Interviewer: A lone arginine stands among the many acidic residues of this site on a TfoX/Sxy family protein from Rhodobacterales. The target sequence is: MSLSDGDIAFAVDLFADLGALTTRKMFGGMCLYHDGTVFALQSSDGRLYLKTKDPIGLFDSQTDQFHNMPYYAVPEDLLDDPDAACAAARTALMALA

The binder is an antibody Fv, numbered sequentially along each chain, and it starts as: VH: QVQLQQPGAELVKPGASVKLSCKASGYTFDENRMNWVKQRPGQGLEWIGNIHPRNGRTNYNEKFKRKATLTVDTSSSTAYMQLSSLTSDDSAVYYCVRDDLVNPGKVYWGQGTLVTVSA VL: DIVMTQAAPSVSVTPGESVSISCRSSKSLQLRKNYDRLYWFLQRPGQSPQLLIYRGSRRGSGVPDRFSGSGSGTAFTLRISRVEAEDVGVYYCLQYSKGRATFGAGTKLELK

Here is the predicted structure of the unmutated complex.
């Protein structure tokens, strides 16, 4: 499967309030960047992951890991709550710095 | 330490409007939503809605959509709820409640404002 | 809209014994194993509500382990062991999803 334009638009809209978003197709899907720092991955089936060393601290849950990479699935309740999704992304970005 | 300061009471006349305040301290005001909850005397809790100070986005319980208007003033770290066209059914305690978008186990309640609608 | 139902308006318990309070939702609140968008609050007489349980089963900060939440999907239970006089009050369940919340009607705990 490959990402549709609709999948990409959903991901960009979800994180829009972060600002300074760019994307690049990578890993069979797409990576999202904030101000040049990669923070999220969308896999080819459209599933979203955040980059984190501490998924339990970020999501209060060990969500599914994207292969063996430091990307963990965004809980489904965040996918229709952009404010919560952006708050999680900001937390993940601050921890990467 | 997180604190939500609300006035203790408001006495208002039927048909008027009132603007309730909730002054927040002890955290960065724009990081978390502010919720409002109604409790009539001797009755249960009703969620009215919330506002996210960072972007002004609101969610309303449909029951309150034409009754309540939520706003914020980020410069004073204060959330507001305006109640319009007051009737005796609006007589209640109104709480502000900060949720936590990152740590859902950290929920903080104000002490509540008693609104009394009386001629 | 999700409806939250607490069928018992009150429960009575002998001090030192255990009691359970039930809550049902009209739609599943489960996101994954051990993660439900469900909260429990206690409102003691004359006080603001206080968080007891979040995500169905996790205790809030400072909440004694006598309080435990269980259940998933559409049926949830708050269990209170070794009930004390301080536990008297009204217990509310709450769902919180998609930035929106709904309370149950509350269940009053009384001592026998």
């Amino acid at each position: 499967m490959s990402l549709s334009d609709g999948d990409i638009a959903f991901a960009v809209d979800l994180f829009a309030d972060l600002g300074a978003l760019t994307t690049r197709k990578m890993f069979g899907g797409m990576c999202l960047y904030h101000d040049g720092t990669v923070f999220a991955l969308q896999s080819s089936d459209g599933r979203l992951y955040l980059k984190t060393k501490d998924p339990i601290g970020l999501f209060d849950s060990q969500t599914d890991q994207f292969h063996n990479m430091p990307y963990y699935a965004v809980p489904e309740d965040l996918l229709d709550d952009p404010d919560a999704a952006c708050a999680a992304a900001r937390t993940a970005l601050m921890a990467l710095a | 330490q997180v604190q939500l300061q609300q006035p203790g009471a408001e006495l208002v006349k039927p048909g008027a409007s009132v603007k309730l305040s909730c002054k927040a301290s002890g955290y960065t005001f724009d990081e978390n939503r502010m919720n409002w909850v109604k409790q009539r005397p001797g009755q249960g809790l009703e969620w009215i809605g919330n506002i996210h100070p960072r972007n002004g986005r609101t969610n309303y319980n449909e029951k309150f959509k034409r009754k309540a208007t939520l706003t914020v003033d980020t410069s004073s770290s204060t959330a507001y709820m305006q109640l319009s066209s007051l009737t005796s059914d609006d007589s209640a305690v109104y709480y502000c409640v900060r949720d936590d978008l990152v740590n859902p186990g950290k929920v903080y309640w104000g002490q509540g404002t008693l609104v009394t609608v009386s001629a | 809209d999700i409806v939250m139902t607490q069928a018992a308006p009150s429960v009575s318990v002998t001090p030192g014994e255990s009691v359970s309070i039930s809550c049902r939702s009209s739609k599943s609140l489960q996101l994954r194993k051990n993660y439900d968008r469900l909260y429990w609050f206690l409102q003691r007489p004359g006080q603001s509500p206080q968080l007891l349980i979040y995500r169905g089963s996790r205790r809030g900060s400072g909440v004694p382990d006598r309080f435990s939440g269980s259940g998933s999907g559409t049926a949830f239970t708050l269990r209170i062991s070794r009930v004390e006089a301080e536990d008297v009050g009204v217990y509310y369940c709450l769902q919180y999803s998609k930035g929106r919340a709904t309370f149950g009607a509350g269940t009053k705990l009384e001592l026998k």

What kind of evidence do we have?

Designer: The structures are generated by a model and the binding effects are predicted from them, so neither is measured. Each candidate is compared with the template, the best design so far.

Interviewer: What does VH L101G do in CDR-H3?

Designer: The starting design has no reliable placement on the target, so the leucine has no known partner. The mutation is expected to hurt. The placement stays uncertain, leaving no contacts to explain why.

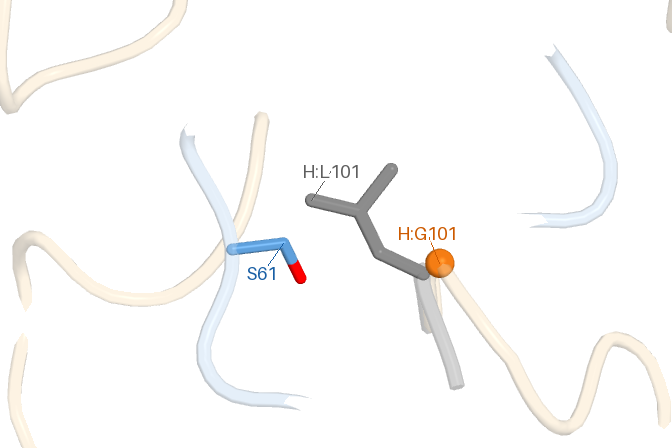
VH L101G is shown near target S61, with the old side chain gray, the new one orange and target residues blue. These views use one predicted model apiece and draw its polar contacts as dashes; some don't hold up in repeat predictions, and the text doesn't count them.

Interviewer: And VH R54N, in CDR-H2?

Designer: The arginine's contacts are equally unknown. Predicted affinity falls, and the binder remains unsettled. Losing a positive charge may be costly against an acidic target, though that is only an inference.

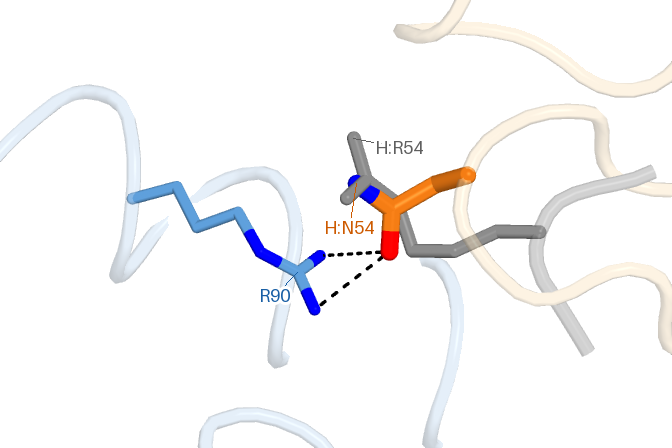
VH R54N is shown with target R90.

Interviewer: What about VL R55Y, in CDR-L2?

Designer: This arginine has no assignable partner yet either. The candidate is predicted to bind worse. It trades a charge for an aromatic ring without finding a dependable pose.

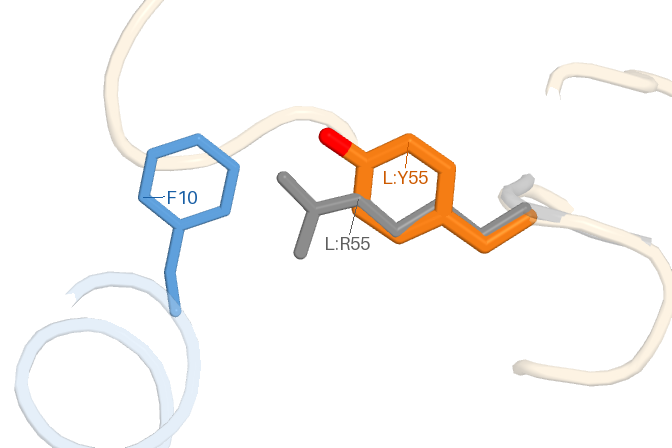
VL R55Y is shown with target F10.

Interviewer: Suppose it becomes histidine, VL R55H?

Designer: Against the same unplaced template, that is inferior by the score, and the pose is still unclear. Histidine is mostly neutral, like tyrosine, so lost charge could account for both results.

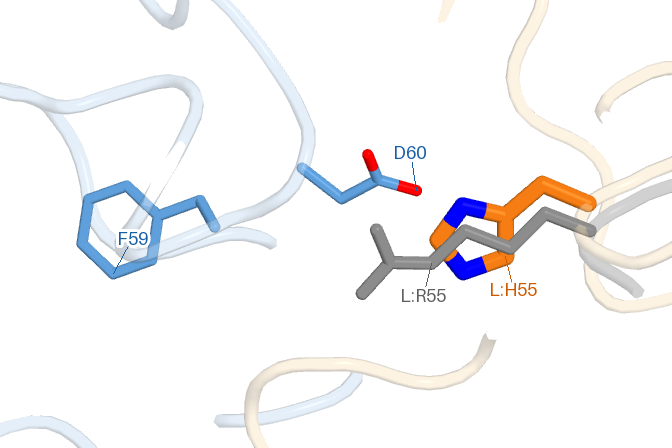
VL R55H is shown with target F59 and D60.

Interviewer: How does VH L101A fare?

Designer: It trims the leucine, whose partners are undefined, to a methyl group. That is predicted to diminish binding. Without a trustworthy pose, I can't give a structural cause.

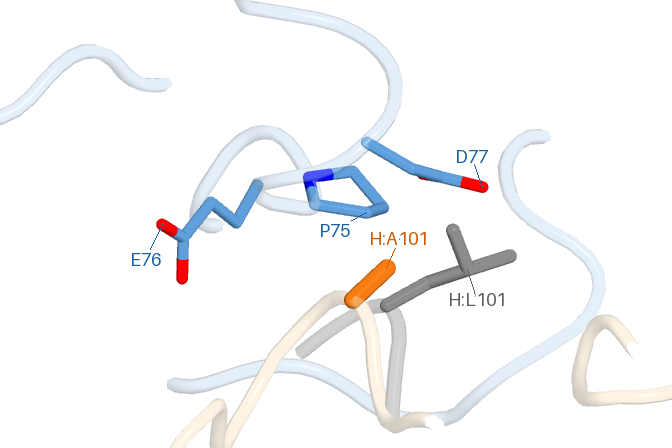
VH L101A is shown with target P75, E76 and D77.

Interviewer: What happens with VL R37W, in CDR-L1?

Designer: I can't tell what this arginine touches in the starting design. Tryptophan is expected to hurt, and the complex remains ill defined. Either the added bulk or the missing charge could be responsible.

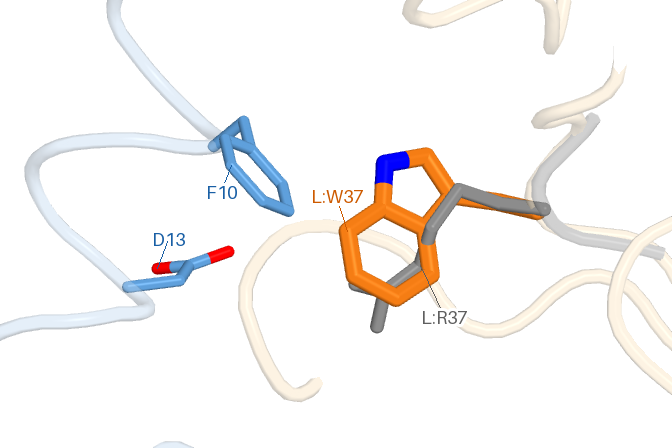
VL R37W is shown with target F10 and D13.

Interviewer: And VH L101K together with VH V102H?

Designer: Two hydrophobic residues with unknown partners become polar, and predicted affinity falls. No clear pose emerges, and the two effects can't be separated. Adding positive charge is apparently not sufficient.

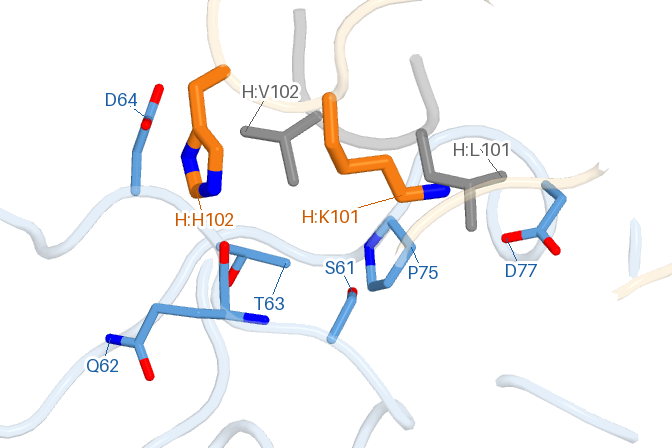
VH L101K and V102H are shown with target S61, Q62, T63, D64, P75 and D77.

Interviewer: What does VL L31H do in CDR-L1?

Designer: This leucine also lacks a defined partner. The mutation is predicted to boost binding greatly, and the candidate becomes the template. The binder now takes a definite pose, with VL H31 resting against target E76. A polar ring plausibly suits those acidic surroundings better than leucine does.

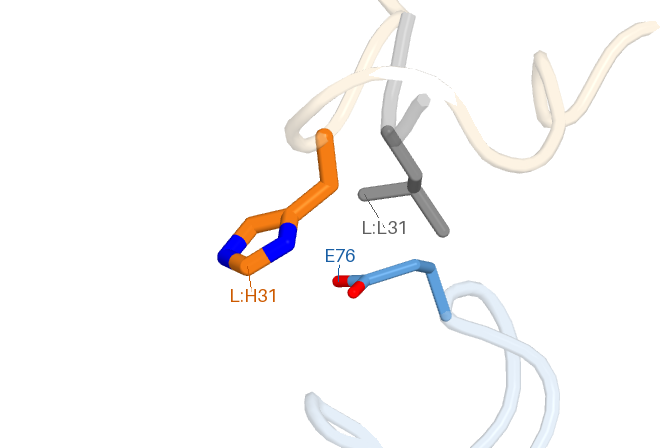
VL L31H is shown with target E76.

Interviewer: From that template, what about VH L101P?

Designer: The leucine now lies against target D83, A84 and A87, along a helix. With proline, the candidate is predicted to bind far worse. The pose becomes uncertain again, perhaps because this version of CDR-H3 cannot accommodate proline's restricted backbone.

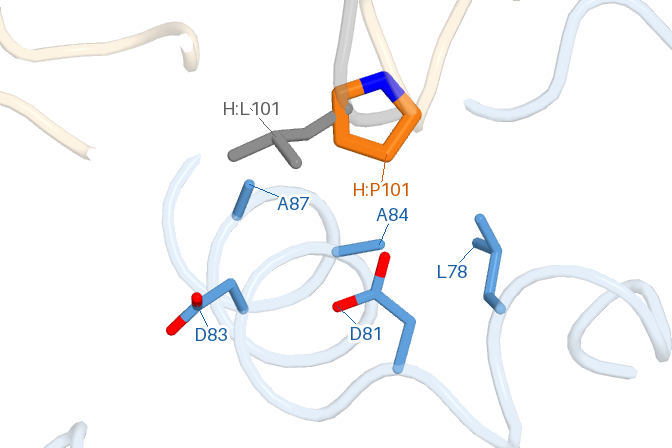
VH L101P is shown with target L78, D81, D83, A84 and A87.

Interviewer: How about VH N55T with VH N103Y?

Designer: VH N55 hydrogen-bonds to target D83, and VH N103 touches target D60. Predicted affinity falls sharply, and the binder has no reliable placement. Disturbing that hydrogen bond may matter, but neither mutation can be blamed alone.

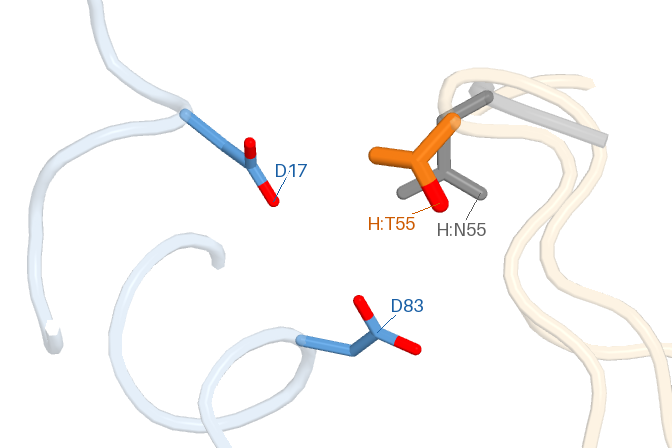
VH N55T is shown with target D17 and D83.

Interviewer: And VH H52F with VH N103R?

Designer: VH H52, in CDR-H2, sits against target D83, and VH N103 against target D60. The pair is superior by the score, so both join the template. VH F52 keeps the D83 contact, while VH R103 spreads across target L58, F59 and D60. Elsewhere, VH E31 gains a salt bridge to target R90, that lone arginine. The reach and charge of VH R103 may suit its patch, but the credit belongs to the pair.

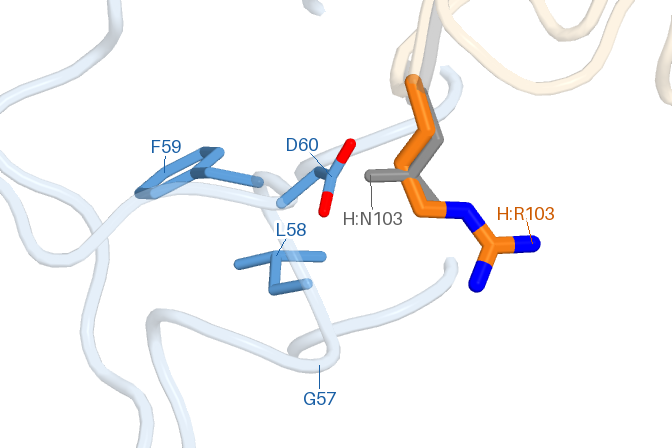
VH N103R is shown with target G57, L58, F59 and D60.

Interviewer: What does VH R33Y do in CDR-H1?

Designer: The arginine forms salt bridges with target D81 and D83. Replacing it is expected to hurt badly. No dependable pose remains, which suggests that those charge pairs anchor the binder in a way neutral tyrosine cannot.

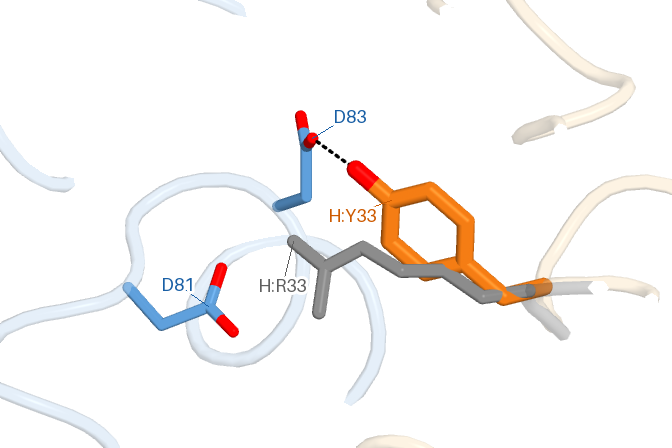
VH R33Y is shown with target D81 and D83.

Interviewer: What about VH N55L?

Designer: The asparagine still hydrogen-bonds to target D83. This candidate is far inferior by the score. Leucine only grazes target D17 and D83, and its side chain cannot hydrogen-bond. The other chain's contacts shift too: VL R37 loses its contact and salt bridge with target D77, while VL R32, N34 and Y35 gain polar links to target D80, E76 and the D77 backbone, respectively. Those gains apparently don't compensate. Together with the threonine candidate, this suggests that asparagine's particular fit to D83 matters.

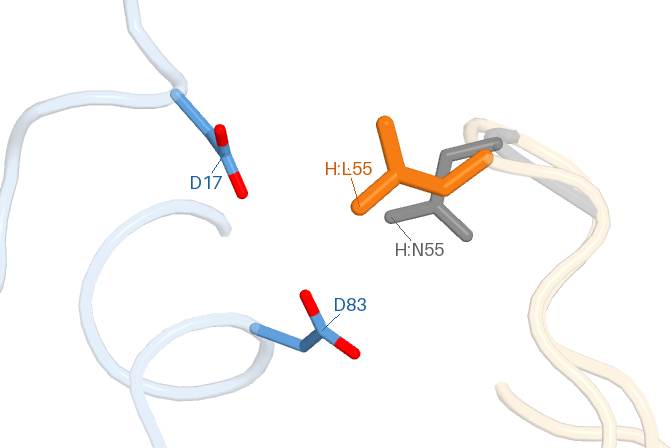
VH N55L is shown with target D17 and D83.

Interviewer: How does VH L101P fare on the current template?

Designer: Here the leucine touches target D83 and A84. Predicted affinity rises, and proline is carried forward. VH P101 keeps the A84 contact and VH V102 now reaches A84 too, although VL K98 loses touch with target D80. The template has acquired VH H52F and N103R since the earlier proline candidate, so the reversal depends on that pair. Perhaps the loop now sits in a shape that proline supports.

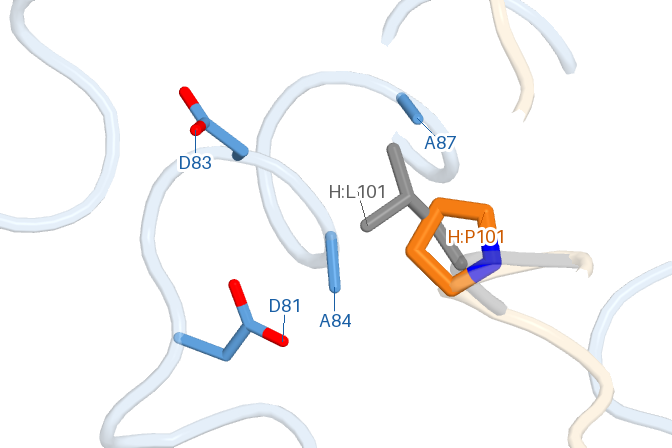
VH L101P is shown with target D81, D83, A84 and A87.

Interviewer: And VH D30T with VL H31L?

Designer: VH D30, in CDR-H1, makes no consistent contact, while VL H31 now hydrogen-bonds to target D80. The pair is predicted to diminish binding greatly. VH T30 finds no steady partner, and VL L31 lies against target D77. VL R37 loses its salt bridge to D77, and VL R32 and Y35 come away from target E76. New hydrogen bonds link VH G105 and VL R55 to target D60, and VL Y35 to D77. Given the earlier result at VL position 31, I suspect the lost histidine, though this candidate doesn't isolate it.

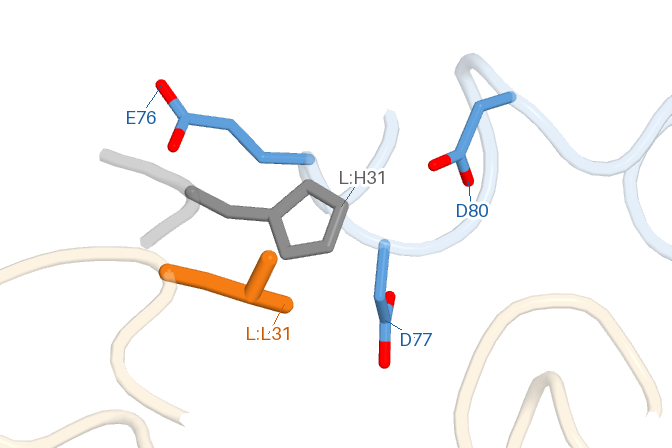
VL H31L is shown with target E76, D77 and D80.

Interviewer: What does VH G105S do in CDR-H3?

Designer: The glycine has no persistent contact with the target. With serine, the candidate is predicted to bind worse. VH S105 hydrogen-bonds to target D60 through both backbone and side chain, but framework residue VL Y54 loses its own bond to D60, and VL Y35 leaves target P75. The new bonds may simply displace more useful contacts.

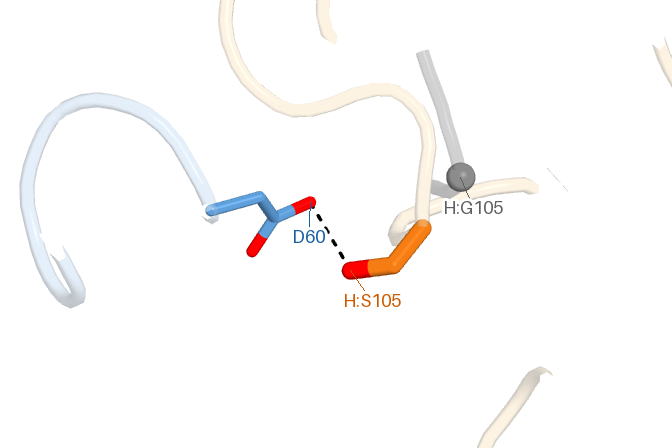
VH G105S is shown with target D60.

Interviewer: Which design comes out best overall?

Designer: The one carrying VL L31H with VH H52F, N103R and L101P. It has a confidently modelled interface and is predicted to bind far better than the start. Its sequence is: VH: QVQLQQPGAELVKPGASVKLSCKASGYTFDENRMNWVKQRPGQGLEWIGNIFPRNGRTNYNEKFKRKATLTVDTSSSTAYMQLSSLTSDDSAVYYCVRDDPVRPGKVYWGQGTLVTVSA VL: DIVMTQAAPSVSVTPGESVSISCRSSKSLQHRKNYDRLYWFLQRPGQSPQLLIYRGSRRGSGVPDRFSGSGSGTAFTLRISRVEAEDVGVYYCLQYSKGRATFGAGTKLELK

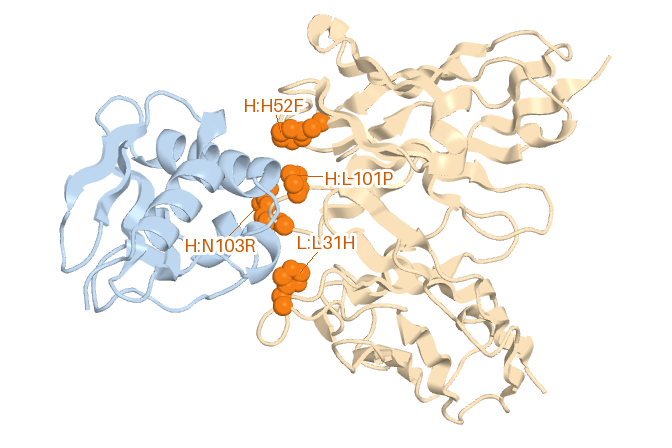
The whole final complex is shown with the target pale blue, the binder pale orange and the side chains that differ from the start as orange spheres.

Interviewer: So what does this target want from a binder?

Designer: The predictions favor arginines and hydrogen-bond donors facing its acidic residues. VH R33 pairs with target D81, VH R57 with target D17 and D83, and VL R37 and R55 with target D77. VH N55, VL H31 and VL Y54 hydrogen-bond to target D83, D80 and D60, respectively. Target R90 takes an acidic partner, VH E31, although VH R54 also lies against it despite their like charge.

They also favor compact nonpolar side chains, VH P101 and V102, on the helix around target A84, with proline helping only once VH F52 and R103 are present. Of that pair, the ring meets target D83 and the long arginine covers target G57 through D60.

They disfavor swapping the salt-bridging arginines for aromatic rings, putting leucine at VH 55 or, probably, VL 31, and adding a hydrogen bond at VH 105 at the expense of existing contacts.